Minibinder swaps against a Fodinicurvata PAS domain-containing protein

The target is a PAS domain-containing protein from Fodinicurvata.

Target sequence: MENRDSLPAGDSQRVVWTGLPNQAGAVECPDALLTDRQQTLLAYWQELQPEDGSLPQWGSFDPLRLWTVITRLVVYEVLDQGADLFFRLAGAEFERHVGRNLRGQRFSQISTPERLAAGQRAARDLYDNPLPQLVHGWMEAVERDHVTYSRLSVPFALEPGRRMDILLACYEFGSNAPVMQMSNPGGVRKI

Starting minibinder: MDDEIEEIFRRLVEYFPNGDEETKLDALYLLYESLSPDDFEKLYKKLKSFLSDDDFDYVRKKIKK

All structures and outcomes here come from computed predictions of the interface, not from measurements.

The first design makes Y29L+L30M in the binder's helix 2 and is predicted to perform better than the starting sequence. L29 keeps the tyrosine's contact with target L89 but not R103. M30 gives up target W58 and F61, keeps P63, I70 and L89, and reaches L73 and V75, perhaps because a longer, flexible side chain fits deeper into this hydrophobic patch. Salt bridges also form from binder E33 to target R103 and from binder K62 to target E95. Neither swap can be credited alone, and both enter the running best.

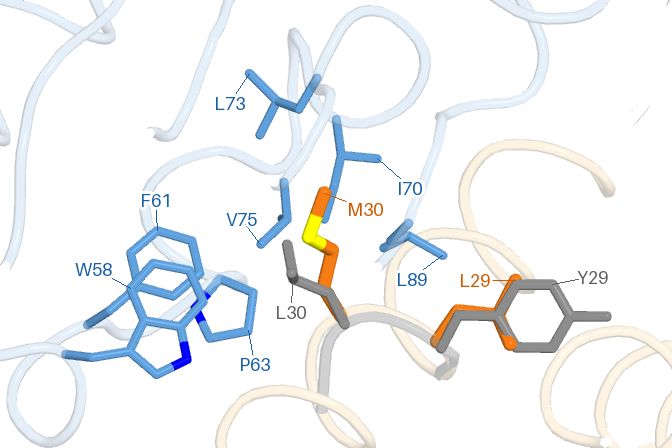
Y29L+L30M near target L73, V75 and L89, with old side chains gray, new ones orange and target residues blue. In every panel, a dashed line is a polar contact in that particular model; only those that persist from model to model count as bonds in the text.

With L31I+K65Q, predicted binding is about unchanged. In helix 2, I31 touches target L64 as well as P63, and the previously free terminal position gains a backbone hydrogen bond with target R103. The extra contacts bring no clear benefit, so neither swap is kept.

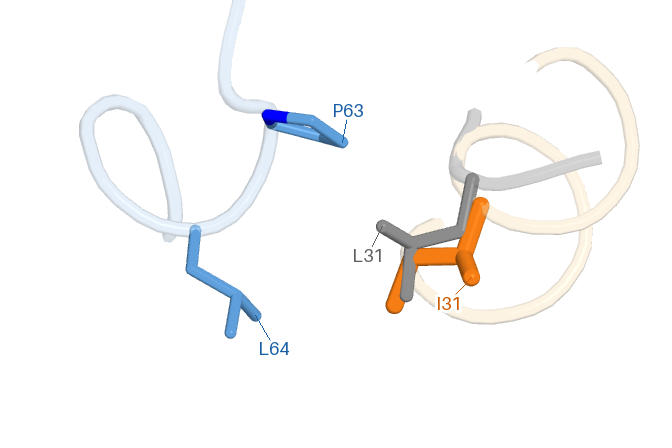
L31I beside target P63 and L64.

K62R, in helix 4, looks in the model like neither a better nor a worse binder than the running best. Arginine keeps the positive charge, the salt bridge to target E95 and the backbone hydrogen bond with target R103. The lysine stays.

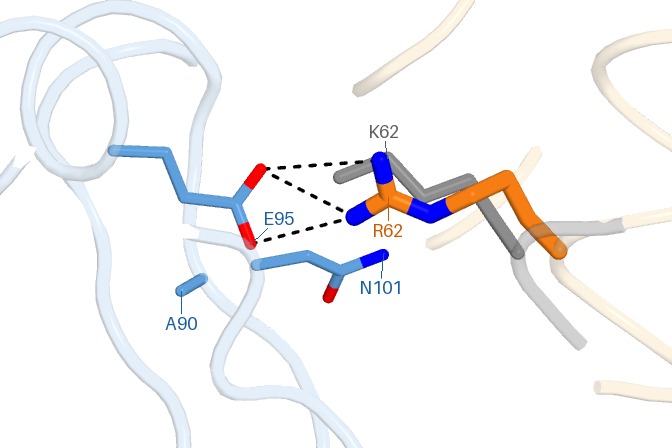
K62R with target A90, E95 and N101.

L29R+L31P is predicted to perform far worse than the running best and is dropped. The two leucines rested against target L89 and P63, whereas the variant has no reliable placement. Proline probably disrupts helix 2, and arginine brings charge to a hydrophobic surface, but their effects cannot be separated.

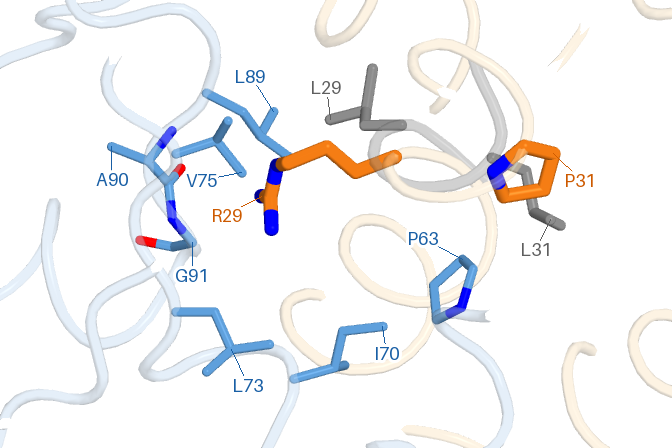
L29R+L31P laid onto the earlier design's pose, near target P63, I70 and L89.

For E33R, in helix 2, predicted binding deteriorates sharply. Binder E33 formed salt bridges with target R88 and R103, and the variant finds no dependable pose. The charge reversal likely turns attraction into repulsion, and the glutamate is retained.

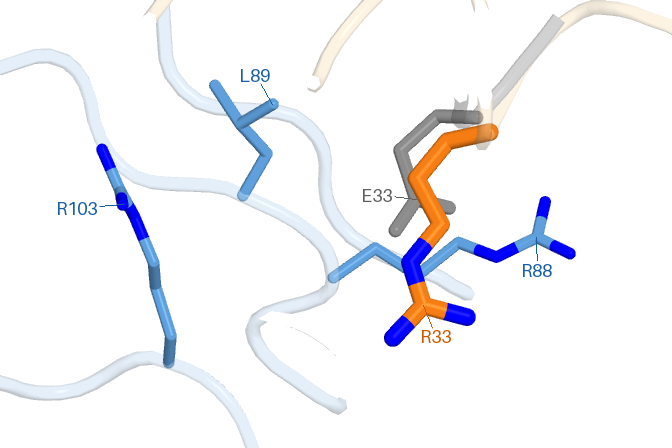
E33R with target R88, L89 and R103.

K65L is expected to bind about as well as the running best. Neither lysine nor leucine makes lasting contact with the target from the end of the chain, and the swap is left out.

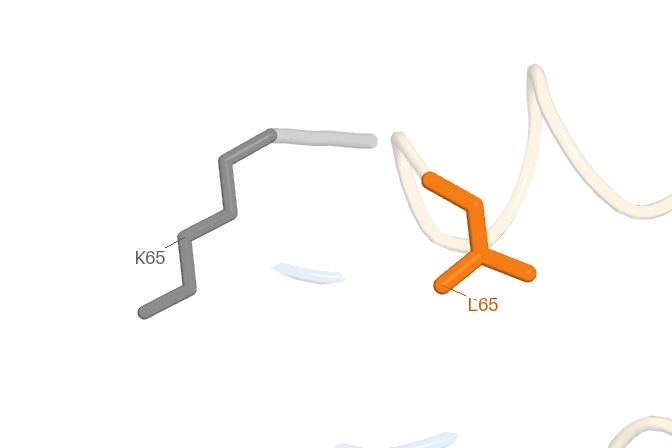
K65L, with the old binder laid onto the new pose and no target residue close enough to draw.

Y15V+A27L is predicted to perform better than the running best. In helix 1, the smaller V15 still meets target W67. In helix 2, A27 touched only W67, while leucine spans target P63, L64 and W67. Binder F16, T23 and K24 lose contact with that tryptophan and binder N18 gains it, while binder D26 and S34 pick up target I70 and P63, respectively. Fuller coverage of this hydrophobic surface may explain the gain, though neither swap is tested alone. Both carry forward.

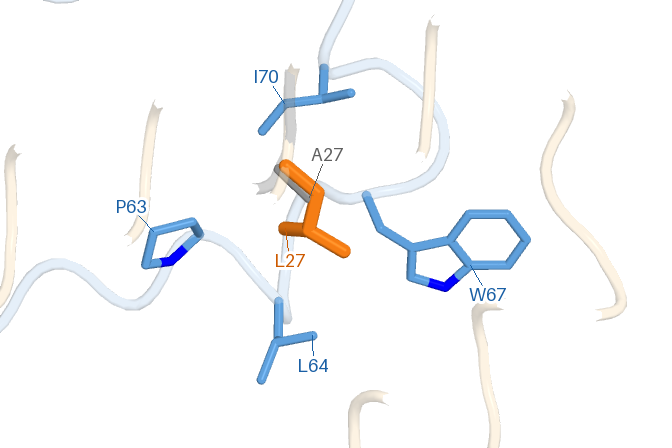
A27L against target P63, L64, W67 and I70.

With I8M+E22Q, modelled binding stays about the same. Position 8 in helix 1 only grazes target L64 with either side chain. In helix 2, Q22 remains against target A92 but loses the salt bridge to R96, which suggests that this bridge is dispensable. Neither swap is adopted.

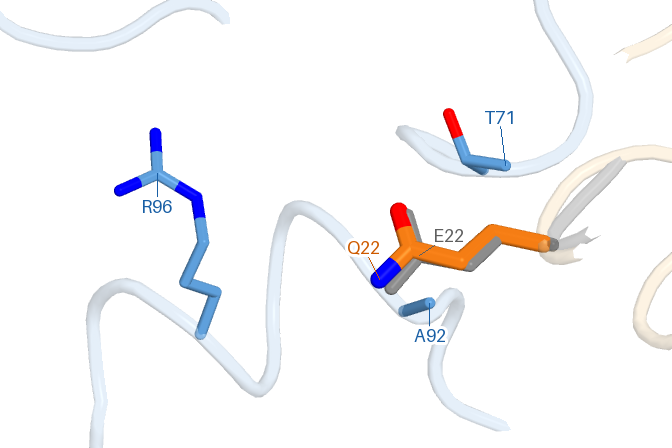
E22Q near target T71, A92 and R96.

R11P+E22R+L29W+L31F looks in the prediction like a far worse binder than the running best, and is discarded. It has no trustworthy pose to compare with the old contacts: binder R11 with target D62 and L64, E22 with target A92 and R96, and the leucines with target L89 and P63. Proline in helix 1, a positive charge facing R96 or added bulk in helix 2 could each contribute.

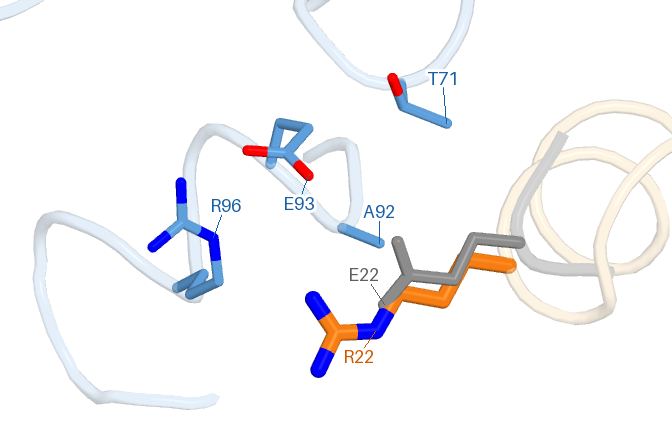
E22R near target A92, E93 and R96.

V15T+D26I+L27Y+E33D is also predicted to perform far worse, and cannot be placed with confidence. Binder D26, in helix 2, lay against target I70, T71 and G91 and hydrogen-bonded to the backbone of A92, a bond that an isoleucine side chain cannot make. Threonine and tyrosine add polarity where V15 and L27 covered target W67, and the shorter D33 may fall short of target R88 and R103. The cause is unresolved, and none of the swaps is kept.

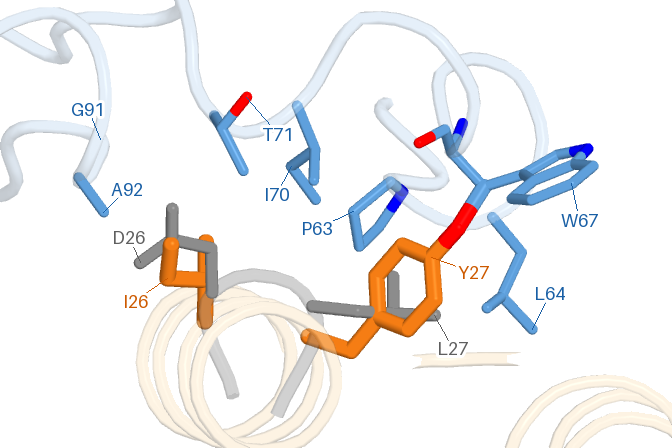
D26I+L27Y with target P63, W67, I70, T71 and A92.

For S34V, in helix 2, predicted binding improves. Serine touched only target P63, while valine also reaches W58, and a nonpolar side chain plausibly suits those two rings better. Elsewhere, binder T23 regains target W67 and binder L29 loses target L89. The swap joins the running best.

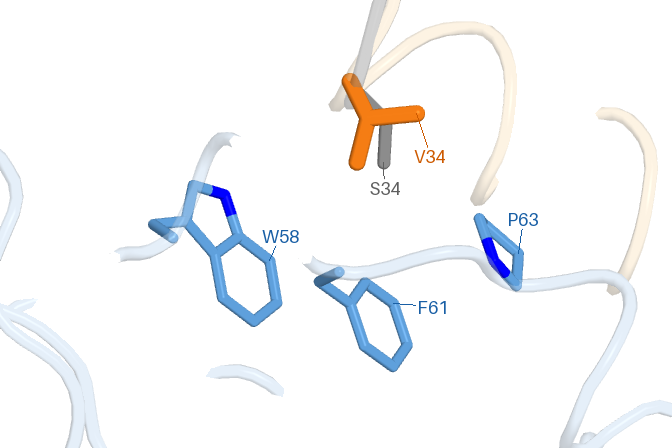
S34V beside target W58, F61 and P63.

E22D+K48R is modelled as neither a better nor a worse binder than the running best. The shorter D22 preserves the contact with target A92 and the salt bridge to R96, and position 48 in helix 3 has no stable target contact either way. Binder L27 adds target I70, but the design is not taken forward.

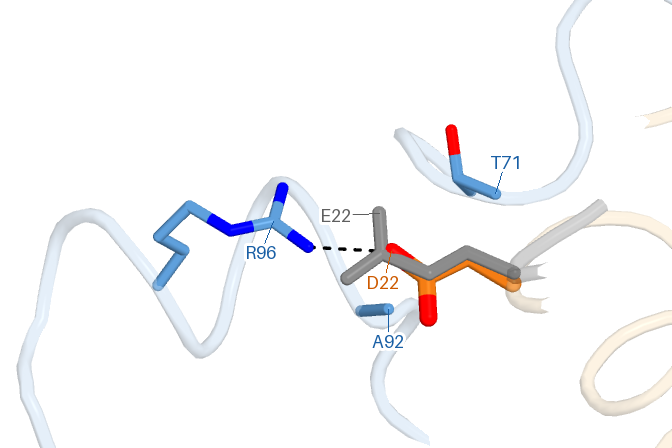
E22D with target T71, A92 and R96.

E7R+E22D+L31F+Y44F is predicted to outperform the running best. Positions 7 in helix 1 and 44 in helix 3 make no sustained target contact before or after, and D22 keeps the glutamate's partners. F31 covers target L64 as well as P63, while binder V15 gains target L64, L27 gains target I70 and T23 loses target W67. The broad aromatic ring is a plausible contributor, but it is not isolated, and isoleucine reached L64 earlier without a clear gain. All four swaps carry forward.

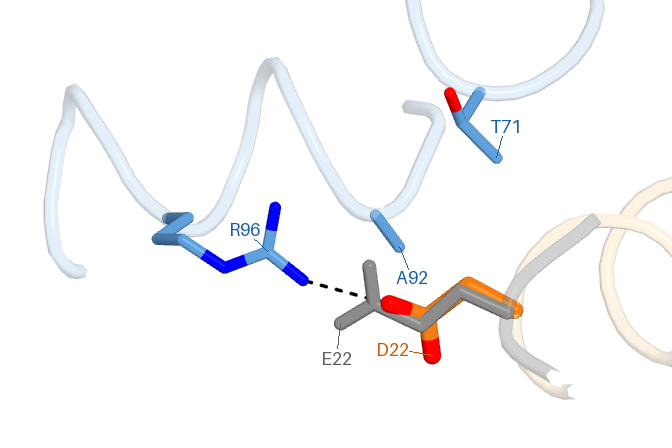
E22D near target T71, A92 and R96.

With L27F+F31L+E33R+I63L, predicted binding falls steeply. F27 keeps the leucine's partners, but L31 loses target L64 and only brushes P63. R33 makes a backbone hydrogen bond with target W58, yet puts positive charge beside R88 and R103 in place of the salt bridges. Position 63 in helix 4 loses its faint contact with target R103, and neighboring contacts shift around target L64, W67 and I70. Repulsion is a likely cause, given E33R alone, though the other swaps may add to it. The design is dropped.

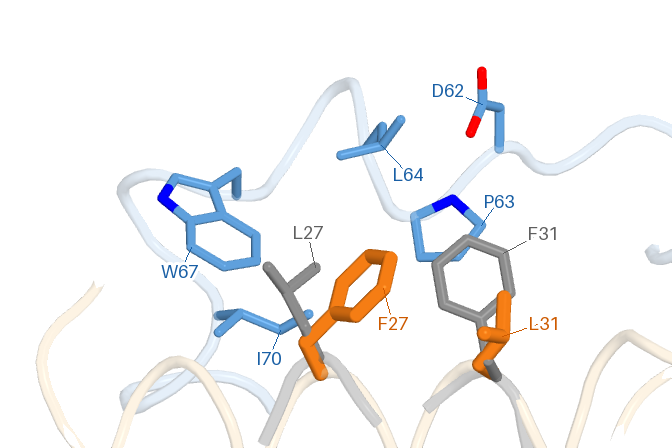
L27F+F31L against target P63, L64, W67 and I70.

G19S+K65E is expected to bind on par with the running best. These loop positions skim target W67 and R103, respectively, both before and after. Binder N18 loses target W67, E33 loses target L89 and K62 loses its salt bridge to target E95, with no evident cost. The running best is unchanged.

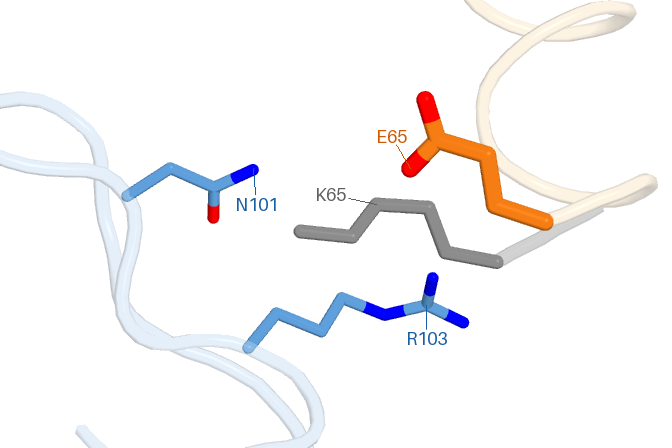
K65E near target N101 and R103.

M30Q+V34F, in helix 2, is predicted to perform far worse than the running best, and the binder adopts a different pose. Q30 leaves the hydrophobic pocket that held methionine, lying against target W67 and hydrogen-bonding to the backbone of W67 and T68. Position 34 moves from target W58 and P63 to I70, L89, A90 and G91, with a backbone hydrogen bond to R103. Glutamine may be too polar for the pocket, or phenylalanine too large for valine's site. Neither is kept.

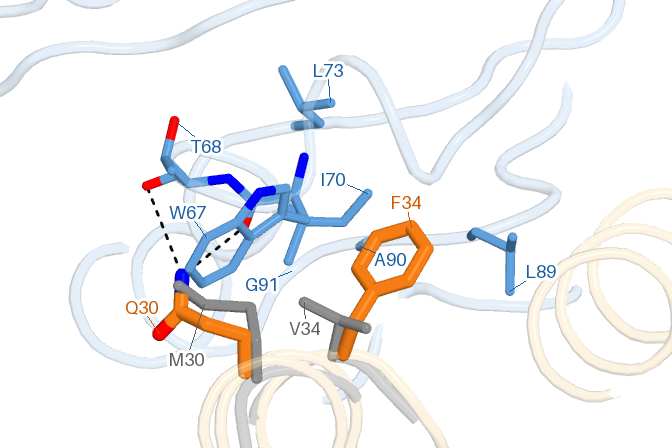
M30Q+V34F, with the old binder laid onto the new pose, near target W67, T68, I70 and L89.

For K65E alone, predicted binding holds about level. Either side chain makes only glancing contact with target R103, so the opposite charge is probably too loosely placed to help. The lysine remains.

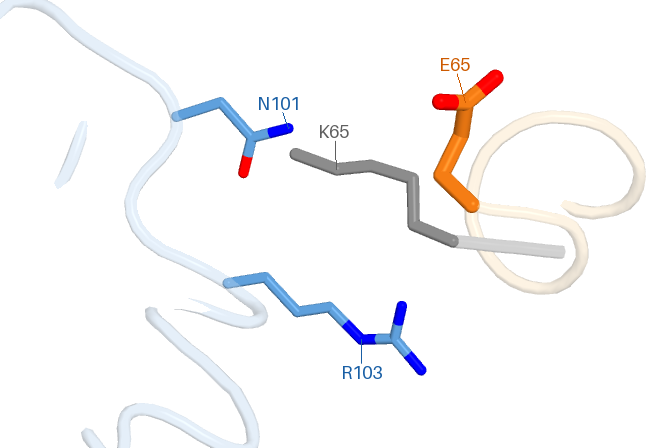
K65E beside target N101 and R103.

The overall best design carries E7R+Y15V+E22D+A27L+Y29L+L30M+L31F+S34V+Y44F. It is predicted to bind far better than the start, with a confidently modelled interface.

Best design: MDDEIERIFRRLVEVFPNGDEDTKLDLLLMFYEVLSPDDFEKLFKKLKSFLSDDDFDYVRKKIKK

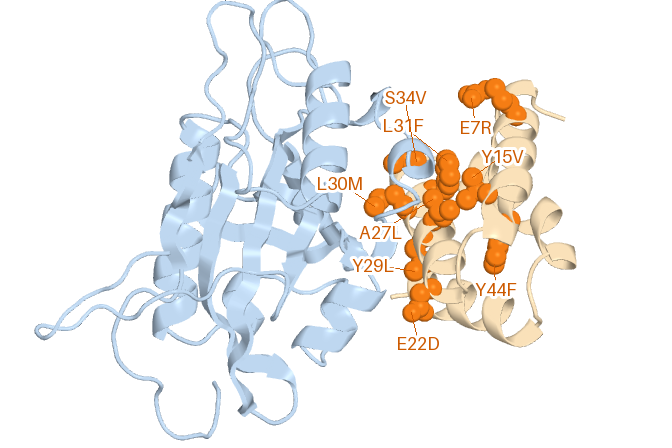
The whole final complex, with the target pale blue, the binder pale orange and side chains that differ from the start as orange spheres.

The predictions favor a binder whose helix 2 presents a well-filled hydrophobic face. Flexible M30 sits among target F61, P63, I70, L73, V75 and L89. Binder L27 and F31 cover target P63 and L64, with L27 extending to W67 and I70, and compact V34 meets target W58 and P63. Of the gains, only S34V is isolated. Helix 1 supports this face, with R11, L12 and V15 on target L64, V15 and N18 on target W67, and R11 paired with target D62.

Among polar positions, the clearest predicted preference is for glutamate at binder 33, facing target R88 and R103. Binder D26 holds a hydrogen bond to the target A92 backbone, though it is never changed alone. Binder position 22 tolerates glutamate, aspartate or glutamine, 62 accepts lysine or arginine, and 65 matters little. The predictions disfavor positive charge at 33 and, less certainly because the swaps come in groups, proline within the contacting helices, a polar residue at 30 and a bulky ring at 34.